The target is a ubiquitin-like domain-containing protein from Percomorphaceae.

Target sequence: MGKIYQVVVHGLRGEKMMIDLCNTDEQFKSMTVLQLKEKIAERLPETAGEEALRLIFTDKMLDGNSELLTGFGIQHLSVIQMVMKVPGGLTA

Starting nanobody, numbered sequentially like the target: QWQLVESGGGLVQAGGSLRLSCTASGFSSSISGTGWYRQTAGNEREWVAFIYSSGKLRYADSVKGRFTISRDNAKNTVYLQMNSLKPEDTAVYYCAAIIIDEDPIRRHWGQGTPVTVSS

All structures and binding effects described here are computed predictions rather than measurements.

## Mutant 1

Given Ile100→Trp, the model would expect much weaker binding than for the starting design, which remains the current lead. In the binder's CDR3 loop, Ile100 rests against target Leu34, Lys37 and Glu38. The mutant cannot be placed reliably on the target, perhaps because an indole ring is too bulky here.

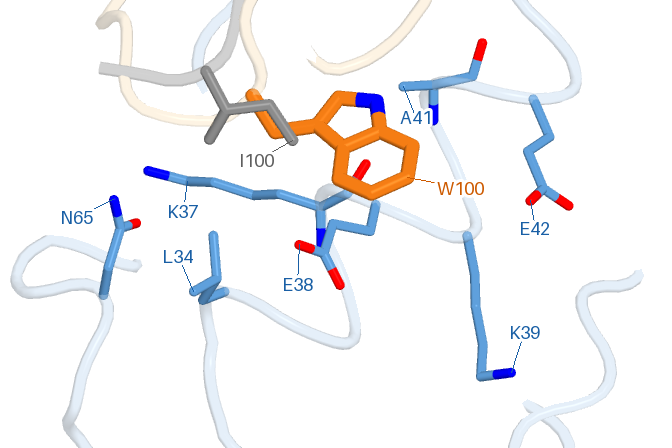
Ile100→Trp is overlaid on the earlier pose, with the old side chain gray, the new one orange, and target residues, including Leu34, Lys37 and Glu38, blue. Each close-up shows one of several predicted models, with close polar atoms joined by dashes; some don't hold up in repeat predictions, and the text doesn't count them.

## Mutant 2

The Tyr52→His/Ile100→Tyr form is predicted to grip the target far less tightly and is dropped. Tyr52, in CDR2, ordinarily touches target Glu42 and Pro45 and hydrogen-bonds to the Glu42 backbone. No dependable complex emerges, and either the smaller ring at 52 or the added bulk at 100 could be responsible.

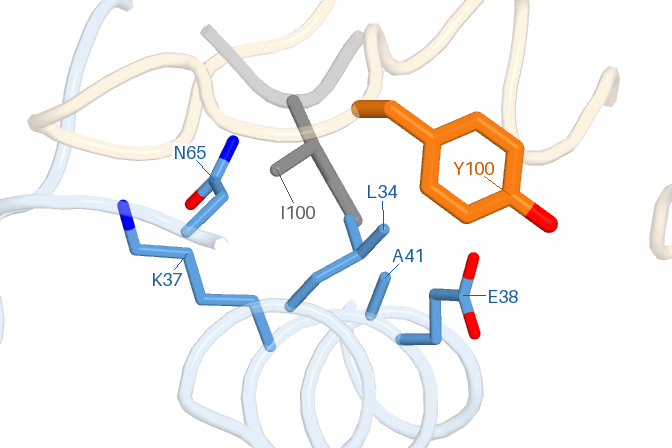
Ile100→Tyr is overlaid on the earlier pose beside target Leu34, Lys37 and Glu38.

## Mutant 3

Compared with the current lead, the binder carrying Ser32→Trp shows a predicted gain in affinity. Ser32, in CDR1, only grazes target Glu38 and Ala41, whereas tryptophan lies against Ala41 and Glu42. Covering more of this helix plausibly outweighs losses elsewhere, including the hydrogen bond from binder Ser54 to target Glu42. The edit is kept.

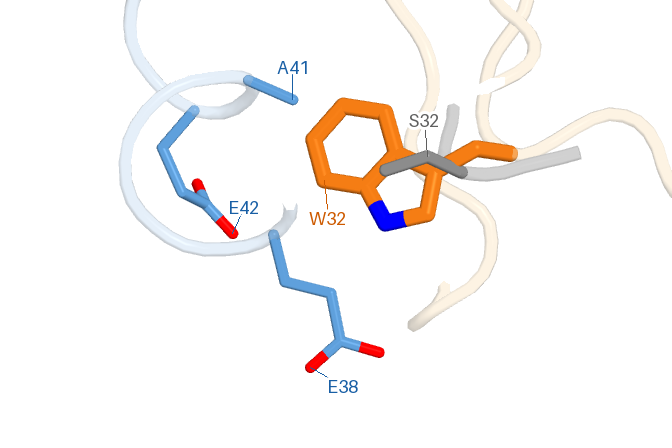
Ser32→Trp is shown with target Glu38, Ala41 and Glu42.

## Mutant 4

Given Ile100→Thr, the model would expect diminished binding. Threonine retains contact with target Glu38 but gives up Leu34 and Lys37, and binder Lys56 loses its salt bridge to target Glu42. Although branched like isoleucine, threonine probably offers too little nonpolar surface. Ile100 stays.

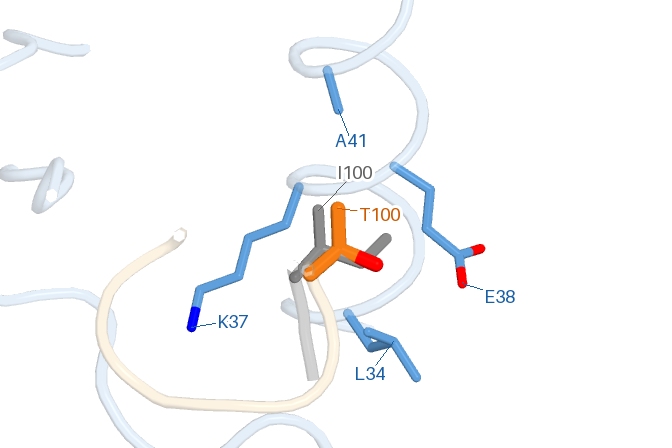
Ile100→Thr is shown with target Leu34, Lys37 and Glu38.

## Mutant 5

The Asp101→Leu/Arg106→Gln form is predicted to grip more tightly, and both CDR3 edits are carried forward. Leu101 preserves a backbone hydrogen bond to target Asn65 and adds hydrophobic contact with Leu34. Binder residue 106 only skims target Glu51 and Ala52, before and after. The leucine contact is an attractive explanation, but neither edit is tested alone.

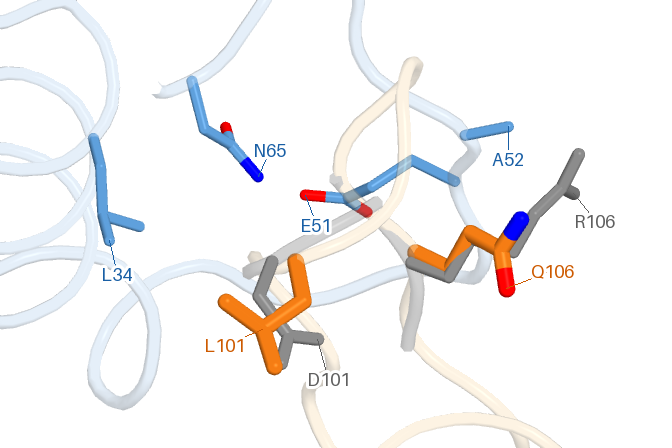
Asp101→Leu/Arg106→Gln is shown with target Leu34, Glu51, Ala52 and Asn65.

## Mutant 6

Relative to the current lead, the binder carrying Ile100→Leu shows a large computed loss of affinity and is set aside. Leucine meets target Glu38 and Ala41 but leaves Leu34 and Lys37, and backbone hydrogen bonds to target Lys37 and Glu51 disappear. Because leucine and isoleucine are isomers, the position of the branch appears to matter.

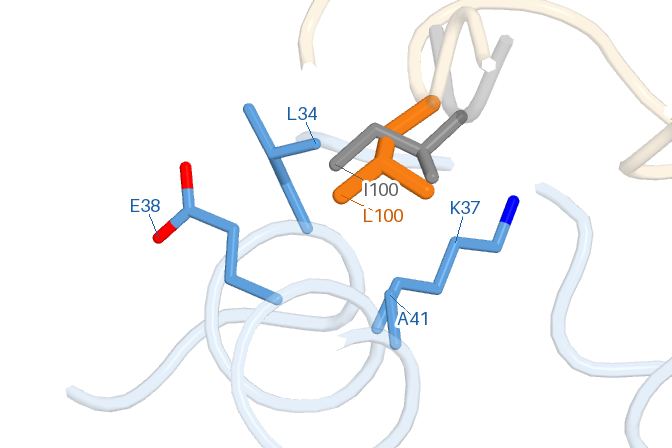
Ile100→Leu is shown with target Leu34, Lys37, Glu38 and Ala41.

## Mutant 7

Given Glu102→Trp, the model would expect greatly diminished binding, so glutamate stays. This CDR3 residue hydrogen-bonds through its backbone to target Lys37, and the mutant has no trustworthy bound arrangement. A backbone contact alone does not explain such sensitivity to the side chain.

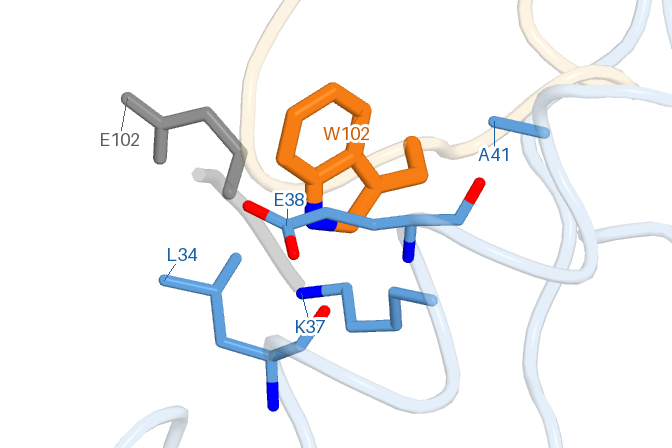
Glu102→Trp is overlaid on the earlier pose near target Leu34, Lys37 and Glu38.

## Mutant 8

The Arg107→Gln form is predicted to hold the target far less tightly and is discarded. Arg107, in CDR3, hydrogen-bonds to the backbone of target Leu44 and Thr47, and to the Thr47 side chain. The mutant's placement is uncertain, but shorter, neutral glutamine probably cannot reproduce this network.

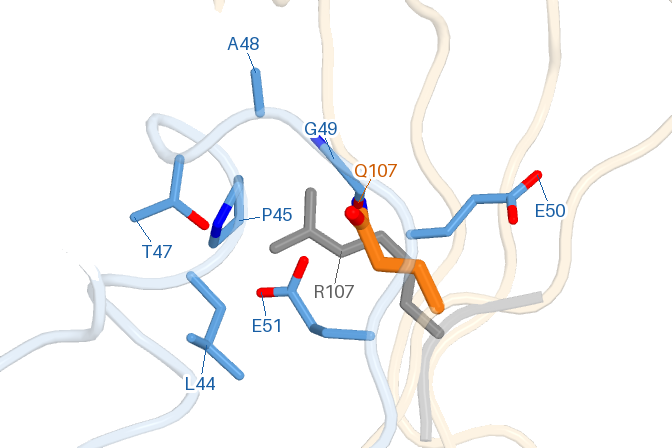
Arg107→Gln is overlaid on the earlier pose near target Leu44, Thr47 and Glu51.

## Mutant 9

Against the current lead, the binder carrying Ile105→Thr shows a steep predicted loss of affinity. Ile105, in CDR3, leans on target Lys37 and pairs backbone to backbone with Leu53. Threonine yields no convincing complex, suggesting that this pairing needs support from a larger nonpolar side chain. Isoleucine is retained.

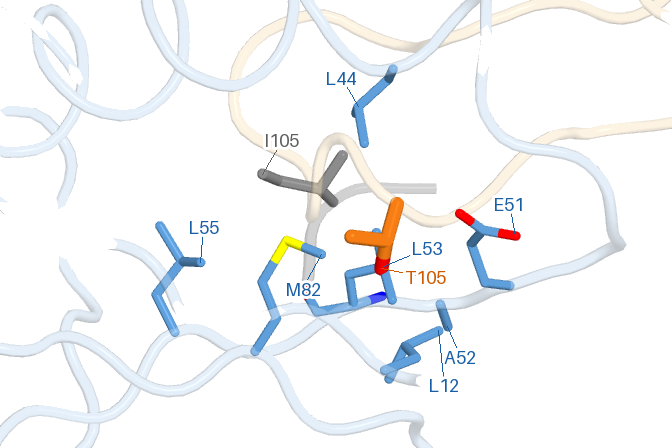
Ile105→Thr is overlaid on the earlier pose near target Leu44, Ala52 and Leu53.

## Mutant 10

Given Phe50→Leu, the model would expect weaker binding, and the edit is dropped. The CDR2 phenylalanine sits against target Pro45, whereas leucine merely brushes Glu42. Binder Tyr37 also loses its hydrogen bond to the Pro45 backbone. New polar contacts with target Glu38 and Glu42 apparently cannot replace the fit of an aromatic ring against proline.

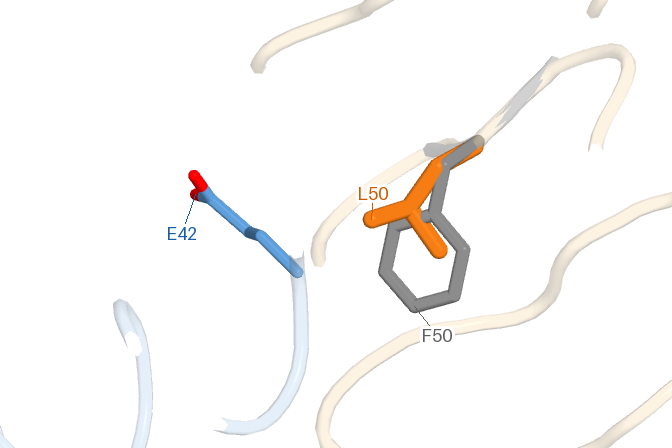
Phe50→Leu is shown near target Glu42, with the old binder overlaid on the new pose.

## Mutant 11

The Ile100→Glu form is predicted to grip far less tightly and is rejected. No reliable pose is found. Isoleucine's contacts with target Lys37 and Glu38 probably use their hydrocarbon stems, so a carboxylate may suit this patch poorly despite the nearby lysine.

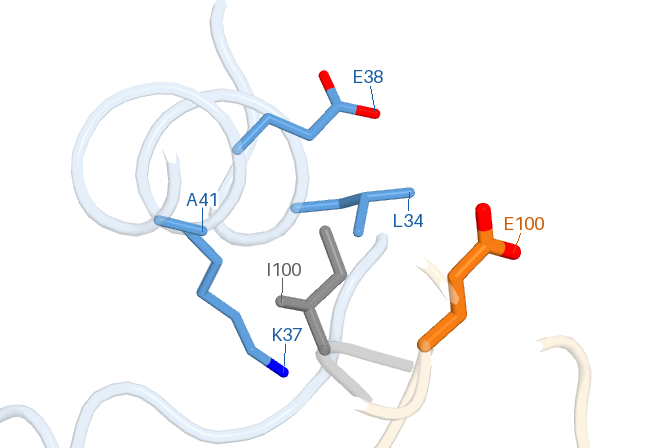
Ile100→Glu is overlaid on the earlier pose beside target Leu34, Lys37 and Glu38.

## Mutant 12

Compared with the current lead, the binder carrying Pro104→Gly shows a modelled gain in affinity, and the edit is kept. Glycine surrenders proline's packing against target Ala52, Leu53, Arg54 and Lys85. Elsewhere in CDR3, however, Ile98 reaches target Pro45, Ile105 reaches target Leu44, and Glu102 gains a backbone hydrogen bond with target Gly64. Added flexibility may let the loop settle more closely.

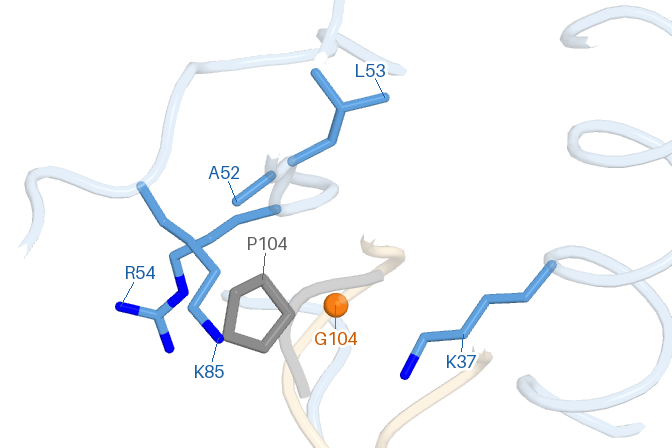
Pro104→Gly is shown with target Ala52, Leu53, Arg54 and Lys85.

## Mutant 13

Given Ile98→Trp, the model would expect sharply diminished binding, so isoleucine stays. Contact at this CDR3 position shifts from target Pro45 to Leu44, while binder Arg107 loses hydrogen bonds to target Leu44 and Thr47. The large ring seems to disturb the arginine's network.

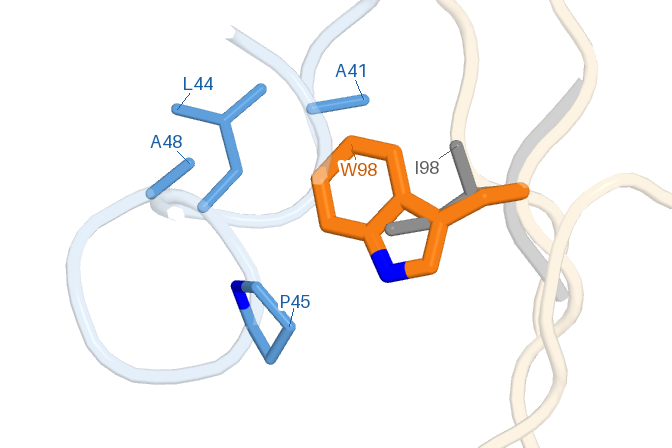
Ile98→Trp is shown with target Ala41, Leu44, Pro45 and Ala48.

## Mutant 14

The Asp103→Gln form is predicted to grip about as tightly as the current lead and is not adopted. This CDR3 residue exchanges a salt bridge with target Lys85 for a backbone hydrogen bond to Arg54 and contact with Asp63. The gains and losses may roughly cancel.

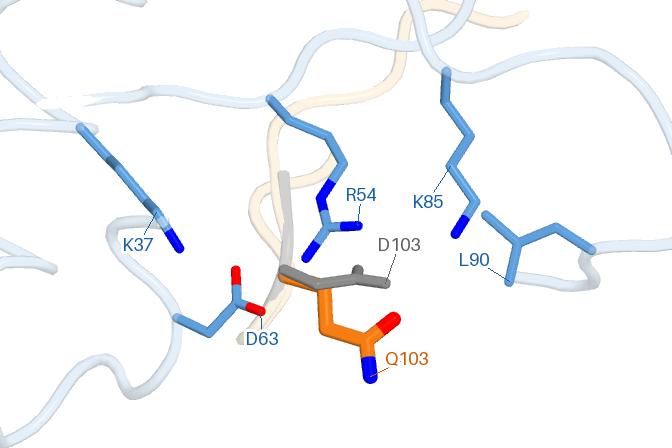
Asp103→Gln is shown with target Arg54, Asp63 and Lys85.

## Mutant 15

Relative to the current lead, which now contains Gly104, the binder carrying Arg107→Gln again shows a large predicted loss of affinity. Glutamine keeps the backbone pairing with target Glu51 but loses the hydrogen bonds to Leu44, Thr47 and Glu50 and the salt bridge to Glu50. This points to the importance of the arginine side chain, which is retained.

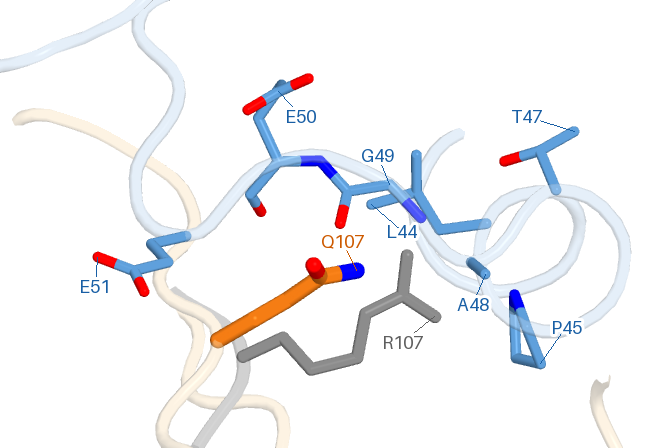
Arg107→Gln is shown with target Leu44, Thr47, Glu50 and Glu51.

## Mutant 16

Given Gly104→Pro/Ile105→Val, the model would expect much weaker binding, and neither edit is kept. The mutant cannot be positioned with confidence. Proline restores a backbone constraint, while valine shortens a side chain that touches target Lys37, Ile40 and Leu44. Both may contribute to the loss.

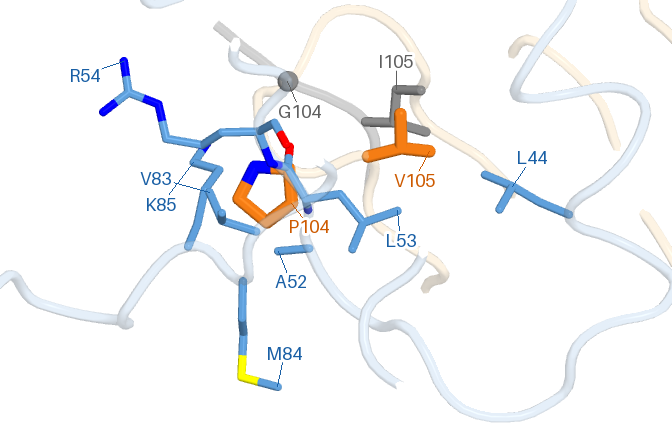
Gly104→Pro/Ile105→Val is overlaid on the earlier pose near target Leu44, Leu53, Arg54 and Lys85.

## Mutant 17

The Asp103→Gly/Arg107→Leu form is predicted to grip less tightly and is dropped. Salt bridges to target Lys85 and Glu50 vanish. Leu107 touches target Gly49 and keeps the Glu51 backbone pairing, but its side chain cannot donate hydrogen bonds. The penalty is milder than for Arg107→Gln, though the paired edits leave the reason unclear.

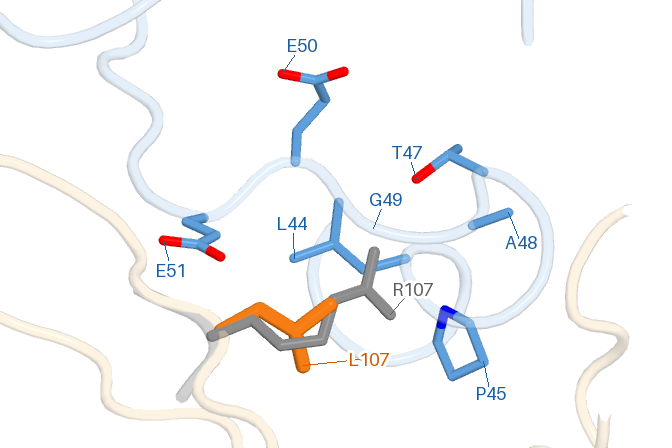
Arg107→Leu is shown with target Thr47, Gly49, Glu50 and Glu51.

## What the target wants

The best design combines Ser32→Trp/Asp101→Leu/Pro104→Gly/Arg106→Gln. It is predicted to bind far better than the start, with a confidently modelled interface.

Final sequence: QWQLVESGGGLVQAGGSLRLSCTASGFSSSIWGTGWYRQTAGNEREWVAFIYSSGKLRYADSVKGRFTISRDNAKNTVYLQMNSLKPEDTAVYYCAAIIILEDGIQRHWGQGTPVTVSS

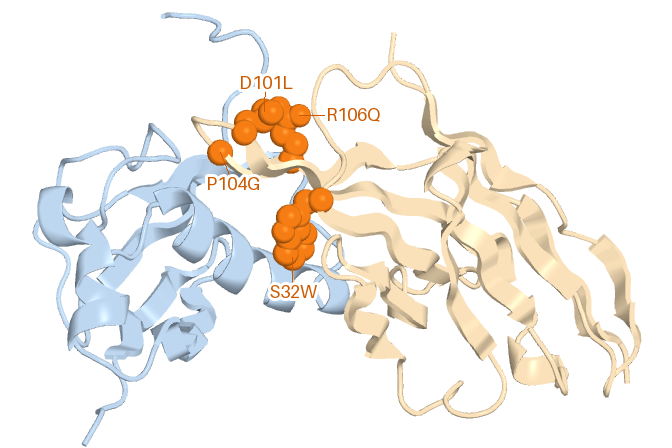
The final complex is shown with the target pale blue, the binder pale orange and the side chains that differ from the start as orange spheres.

Along the target helix, the predictions favor aromatic binder residues: Trp32 over target Glu38, Ala41 and Glu42, and Phe50 against target Pro45, supported by framework Tyr37 and Trp47. In CDR3, they favor isoleucine at 98, 100 and 105, with position 100 apparently needing both hydrophobicity and β-branching. They also favor flexible glycine at 104, the Leu101 and Gln106 pair, and arginine at 107 to engage target Leu44, Thr47 and Glu50. Position 103 accepts aspartate or glutamine.

The predictions disfavor bulky rings at binder positions 98, 100 and 102, polar residues at 100 and 105, leucine at 50 or 100, and replacement of Arg107.